The starting design was a 125-residue nanobody modelled against a mostly helical surface of a phage tail assembly protein from Pseudomonadota. Every structure and binding outcome here came from computation, with nothing measured.

Target sequence: MNQTHSQQIIAGHITVQLRQATTFNGVLRDSLTLRAPLVRDIRNAQRLTSDETEREMQLFASLAEVSVAELEGMAWRDYRRLQEAYFRLAADDDTGAGPTAPIAATAG

Starting nanobody: QVQLVESGGGSVQAGGSLRLSCAASGYTLRIYGMGWFRQAPGKEREGVAALIRIFGTTYYADSVKGRFTVSLDNAKNTVYLQMNSLKPEDTALYYCAARTFATNDALDESLYDYWGQGTQVTVSA

The binder's CDR2 set I54 and F55 against largely hydrophobic helical surfaces, while its T57 and Y59 hydrogen-bonded to target E52. From CDR1, Y27 and R30 met target E84, and Y32 met target E56 and F87. CDR3 rested F101 on target W76.

## Design 1: Y32W

With Y32W in CDR1, the binder's engagement with the target was predicted to be preserved. Tryptophan kept the tyrosine's hydrogen bond to target E56 and its contact with F87, and in a shifted pose also reached F60 and Q83. The extra contact brought no evident benefit, so the starting design remained the current lead.

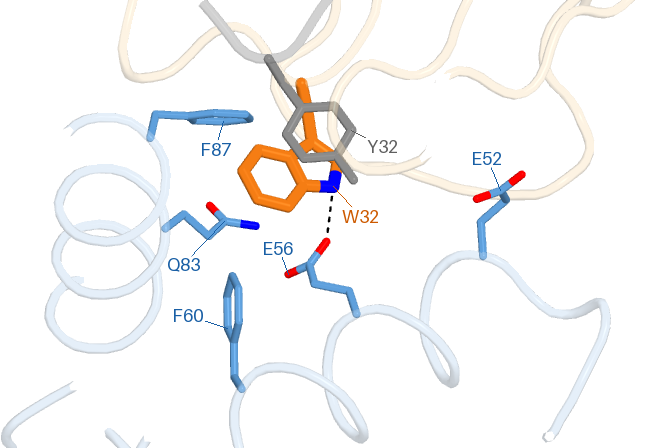
Y32W (old side chain gray, new one orange) with target E52, E56, F60, Q83 and F87 in blue. Throughout, dashed lines are the polar contacts of just the one model drawn; the description keeps to bonds found in a majority of the models.

## Design 2: R30K

For predicted binding, R30K in CDR1 was neutral. Arginine had formed a salt bridge with target E84 while sitting near the positive target R80. Lysine simply lay against E84, and binder Y59 lost its hydrogen bond as the pose moved. Lost attraction and relieved repulsion may have offset each other.

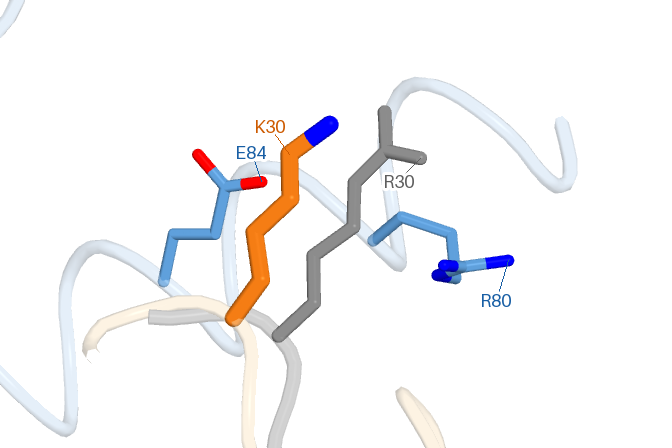
R30K beside target R80 and E84.

## Design 3: I52D

I52D in CDR2 presumably left the binder on par with the current lead. Isoleucine had only grazed target E52, whereas aspartate pressed a like charge against it. The pose shifted, giving binder R99 a salt bridge to that glutamate but costing binder Y32 and T57 their hydrogen bonds, perhaps an even trade.

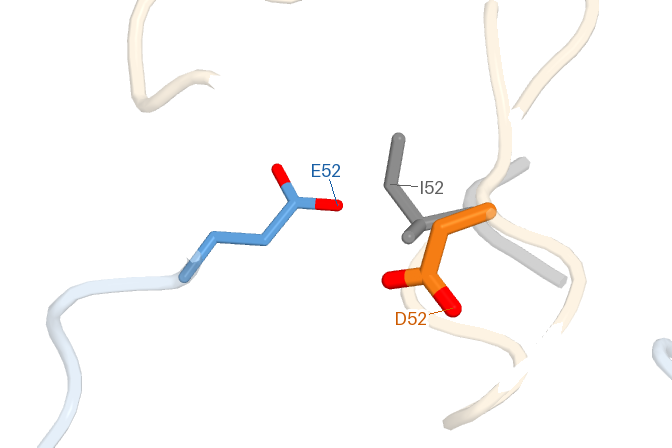
I52D beside target E52.

## Design 4: F55V

Computed affinity after F55V in CDR2 stood below that of the current lead. Phenylalanine had nestled among target I42, A45, Q46, R55, E56 and L59. The variant could not be placed reliably, but valine was probably too small to cover that surface.

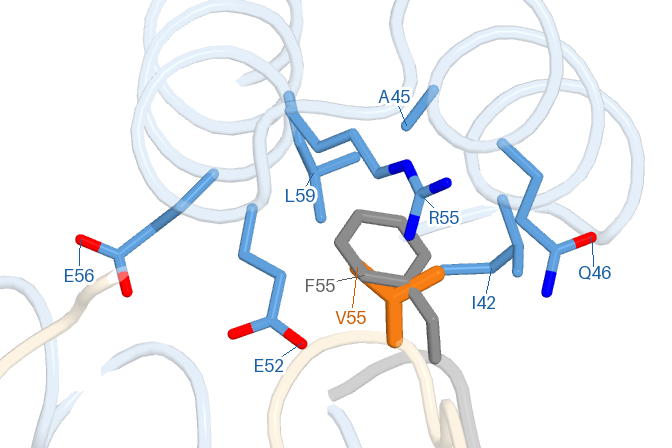
F55V among target I42, A45, Q46, R55, E56 and L59.

## Design 5: G56H

G56H in CDR2 left the binder's predicted hold about as it was. Glycine had made no consistent target contact, and the histidine variant's placement was too uncertain for contacts to explain the result.

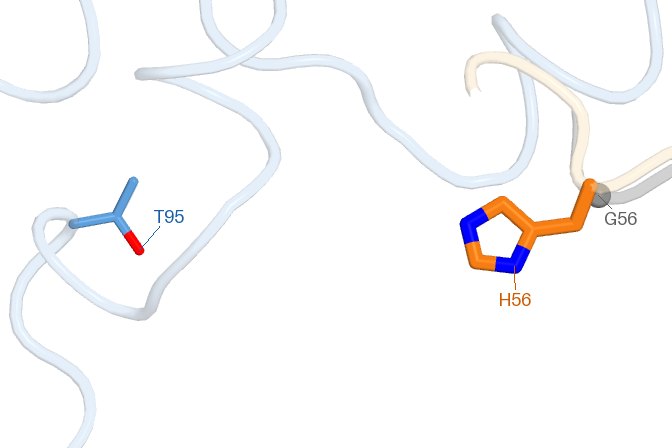
G56H shown with target T95.

## Design 6: Y59R

Once the binder took on Y59R in CDR2, its engagement was expected to be impaired. Tyrosine had both leaned on target E52 and hydrogen-bonded to it. Arginine could in principle pair with that glutamate, but no dependable pose emerged. The rigid ring and its hydroxyl may have fitted better than a flexible positive side chain.

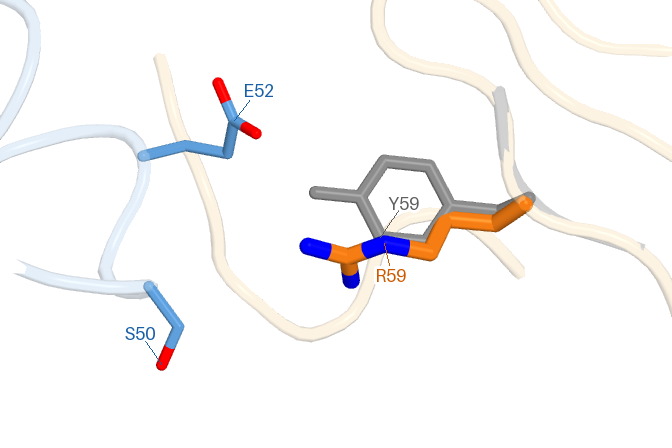
Y59R laid onto the earlier design's pose, with target S50 and E52.

## Design 7: I52E

For modelled binding, I52E was beneficial, and this design became the current lead. The new glutamate settled against target E52, which isoleucine had hardly reached. As with aspartate, the pose moved, binder R99 gained a salt bridge to target E52, and binder Y32 and T57 lost hydrogen bonds. This time binder A102 also joined Y32 against that residue. The longer side chain may have kept the like charges farther apart while allowing the new arrangement.

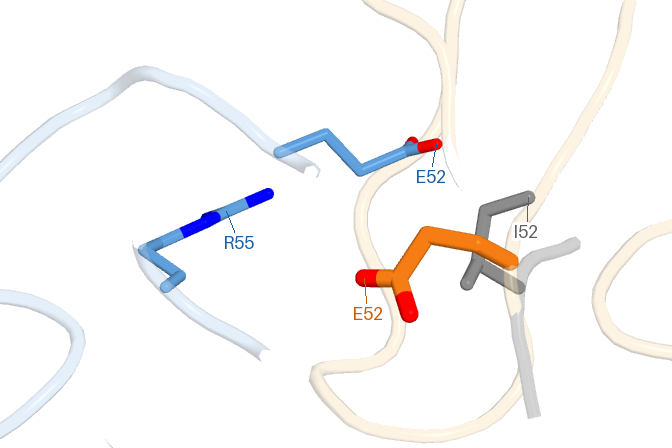
I52E with target E52 and R55.

## Design 8: R30K

Added to I52E, R30K presumably made the binder no better or worse than the current lead. The salt bridge to target E84 and the close approach to R80 both disappeared again, with lysine just brushing target Q83 and E84. Binder T100 gained a backbone hydrogen bond to target R80, but the mutation was not kept.

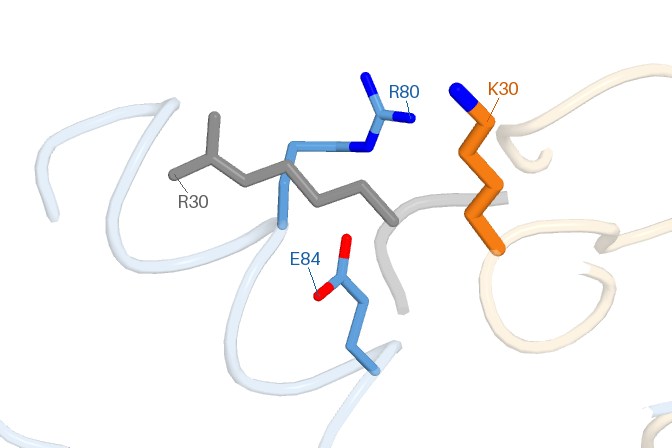
R30K with target R80 and E84.

## Design 9: I54A

Predicted affinity after I54A in CDR2 fell below that of the current lead. Isoleucine had sat against target E56 and the aromatic cluster of F60, Y86 and F87. The alanine variant had no trustworthy pose, though a lone methyl group would likely leave that hydrophobic space underfilled.

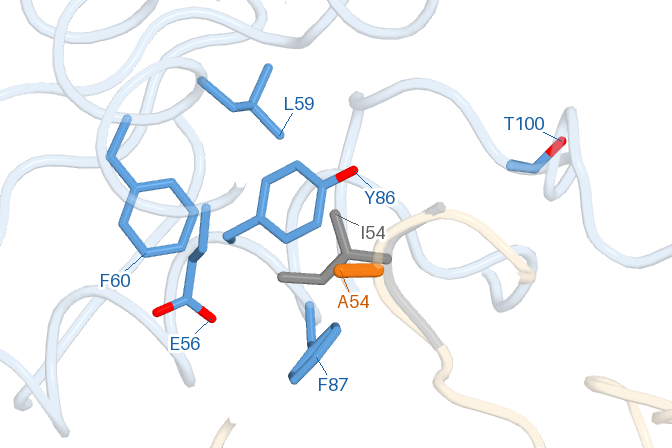
I54A among target E56, L59, F60, Y86 and F87.

## Design 10: Y32F

Y32F left the modelled grip on the target essentially unchanged. In the current lead, tyrosine touched target E52 and E56 without a hydrogen bond. Phenylalanine kept both contacts and added target Q83, suggesting that the hydroxyl was dispensable in this pose.

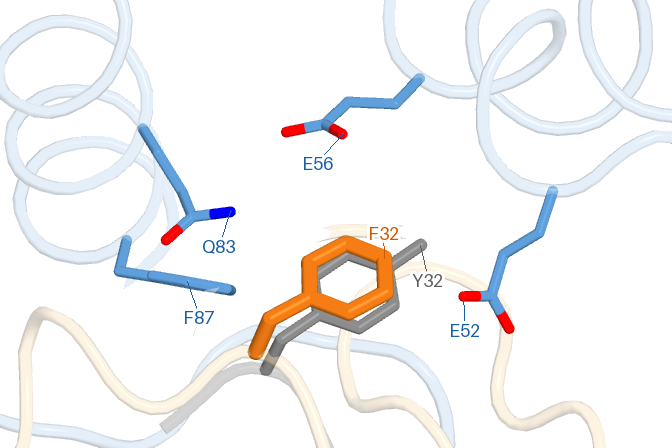
Y32F with target E52, E56, Q83 and F87.

## Design 11: G56L

With G56L, engagement was predicted to be enhanced, and the mutation joined I52E in the current lead. Glycine had skimmed target A104 and A105, while leucine found no lasting partner. The pose shifted, so replacing a flexible glycine may have altered the loop, but the contacts did not explain the gain, or why histidine had earlier been neutral.

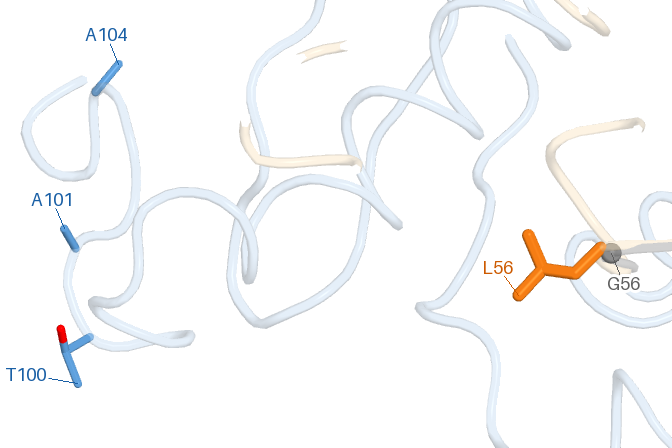
G56L with target T100, A101 and A104.

## Design 12: Y32W

On top of I52E and G56L, Y32W was detrimental to predicted binding. Tryptophan again reached target F60 and Q83, but gave up the tyrosine's contact with target E52. Binder L29 also lost touch with target R88, and binder E52 lost a salt bridge to target R55. Bulk tolerated in the starting pose apparently suited this one less well.

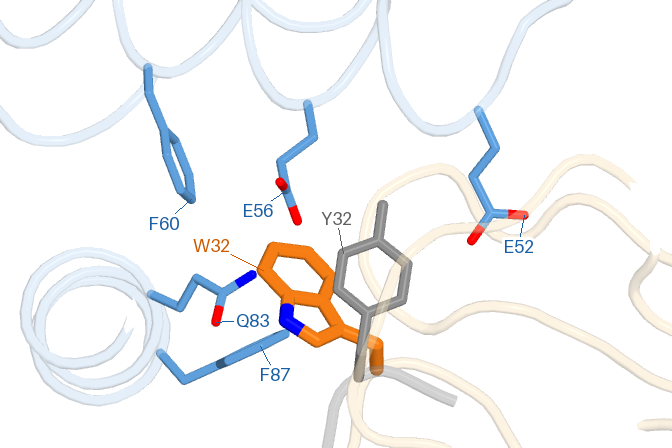
Y32W among target E52, E56, F60, Q83 and F87.

## Design 13: F55I

F55I made the binder far inferior to the current lead in the predictions. The phenyl ring had spanned target I42, A45, Q46, R55 and L59, and the variant could not be positioned with confidence. Together with valine, this suggested that hydrophobicity alone was insufficient: a broad, flat ring seemed to fit where smaller, beta-branched side chains did not.

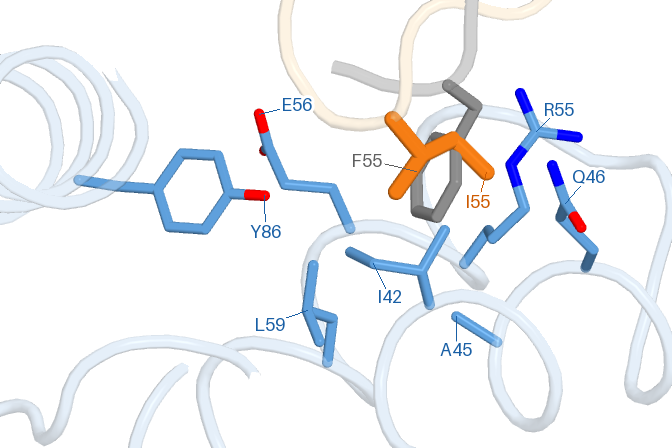
F55I among target I42, A45, Q46, R55, E56, L59 and Y86.

## Design 14: N104I

Expected affinity after N104I in CDR3 was lower than the current lead's. Asparagine had hydrogen-bonded to target D51 and the backbone of target E52. Isoleucine, whose side chain cannot form such bonds, made only glancing contact with target D51 and T53, which probably explained the decline. The bridge from binder E52 to target R55 also disappeared.

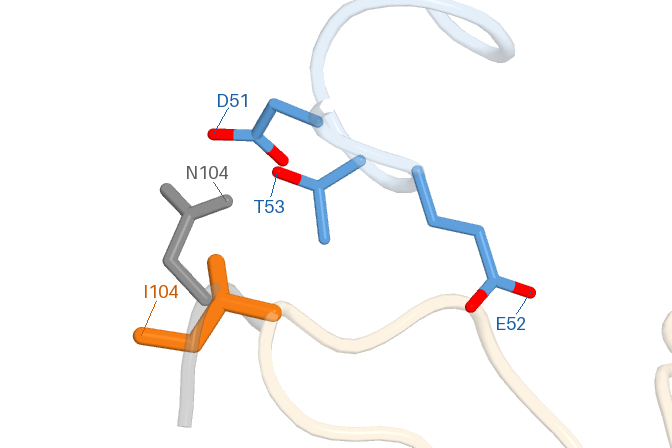
N104I beside target D51, E52 and T53.

## Design 15: Y32R

Y32R left the binder's predicted hold far tighter, and this design became the current lead. Tyrosine had merely rested against target E52, E56 and F87. Arginine formed salt bridges with both glutamates while lying along target Q83 and F87, and binder F55 regained contact with target E56. Matching this acidic patch with a positive charge likely outweighed losing the bridge from binder E52 to target R55.

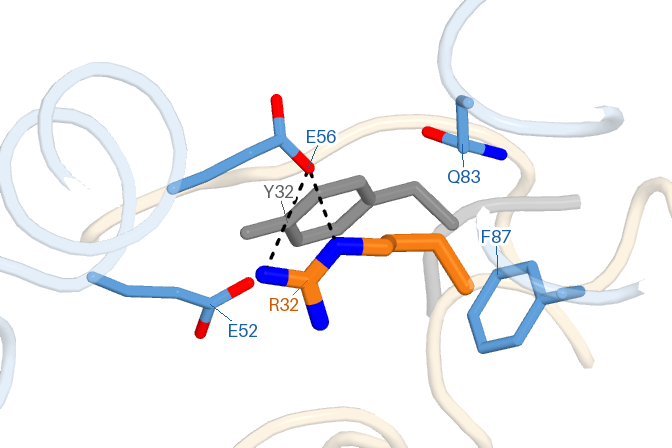
Y32R with target E52, E56, Q83 and F87.

## Design 16: I54Y

With I54Y, engagement was predicted to be severely impaired, so isoleucine stayed. Tyrosine kept contact with target F60 and Y86, reached E56 and hydrogen-bonded to the Q83 backbone, but lost F87. As the pose shifted, binder R32 also left target F87 and binder F55 left target E56. The larger ring probably disturbed more than its hydrogen bond could repay.

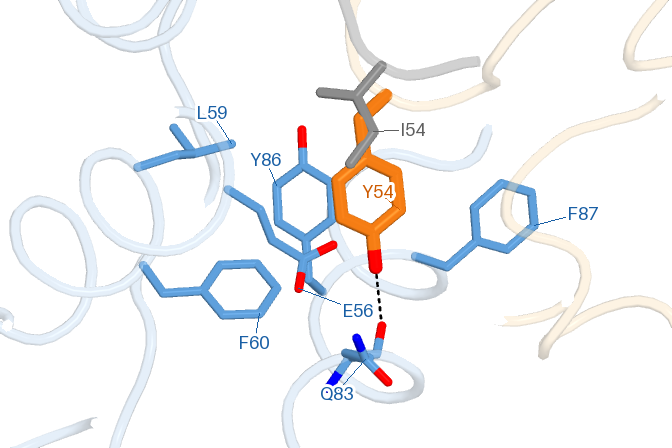
I54Y among target E56, L59, F60, Q83, Y86 and F87.

The best design overall carried Y32R, I52E and G56L. It was predicted to bind far better than the starting nanobody, with a confidently modelled interface.

Final sequence: QVQLVESGGGSVQAGGSLRLSCAASGYTLRIRGMGWFRQAPGKEREGVAALERIFLTTYYADSVKGRFTVSLDNAKNTVYLQMNSLKPEDTALYYCAARTFATNDALDESLYDYWGQGTQVTVSA

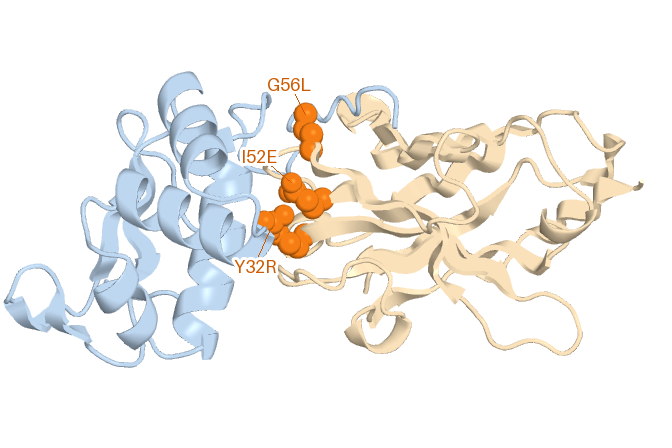
The whole final complex, with the target pale blue, the binder pale orange and the side chains of Y32R, I52E and G56L as orange spheres.

Against this target, the predictions favored a closely fitted hydrophobic center in CDR2. That meant phenylalanine at binder position 55, facing target I42, A45 and L59, and medium-sized isoleucine at 54, facing target F60, Y86 and F87. Beside it, they favored positive charge and hydrogen-bond donors toward the acidic patch: binder R32 bridging target E52 and E56, binder R99 and Y59 meeting target E52, and binder N104 bonding to target D51. Glutamate at binder position 52 and leucine at 56 seemed to help indirectly, while position 30 accepted either arginine or lysine.

The binder changes to avoid, by these predictions, were smaller branched side chains at 55, alanine or tyrosine at 54, a hydrophobic replacement at 104, and tryptophan at 32 once I52E and G56L were present. Positive charge also needed careful placement: positions 32 and 59 both faced target E52, yet arginine was favored only at 32.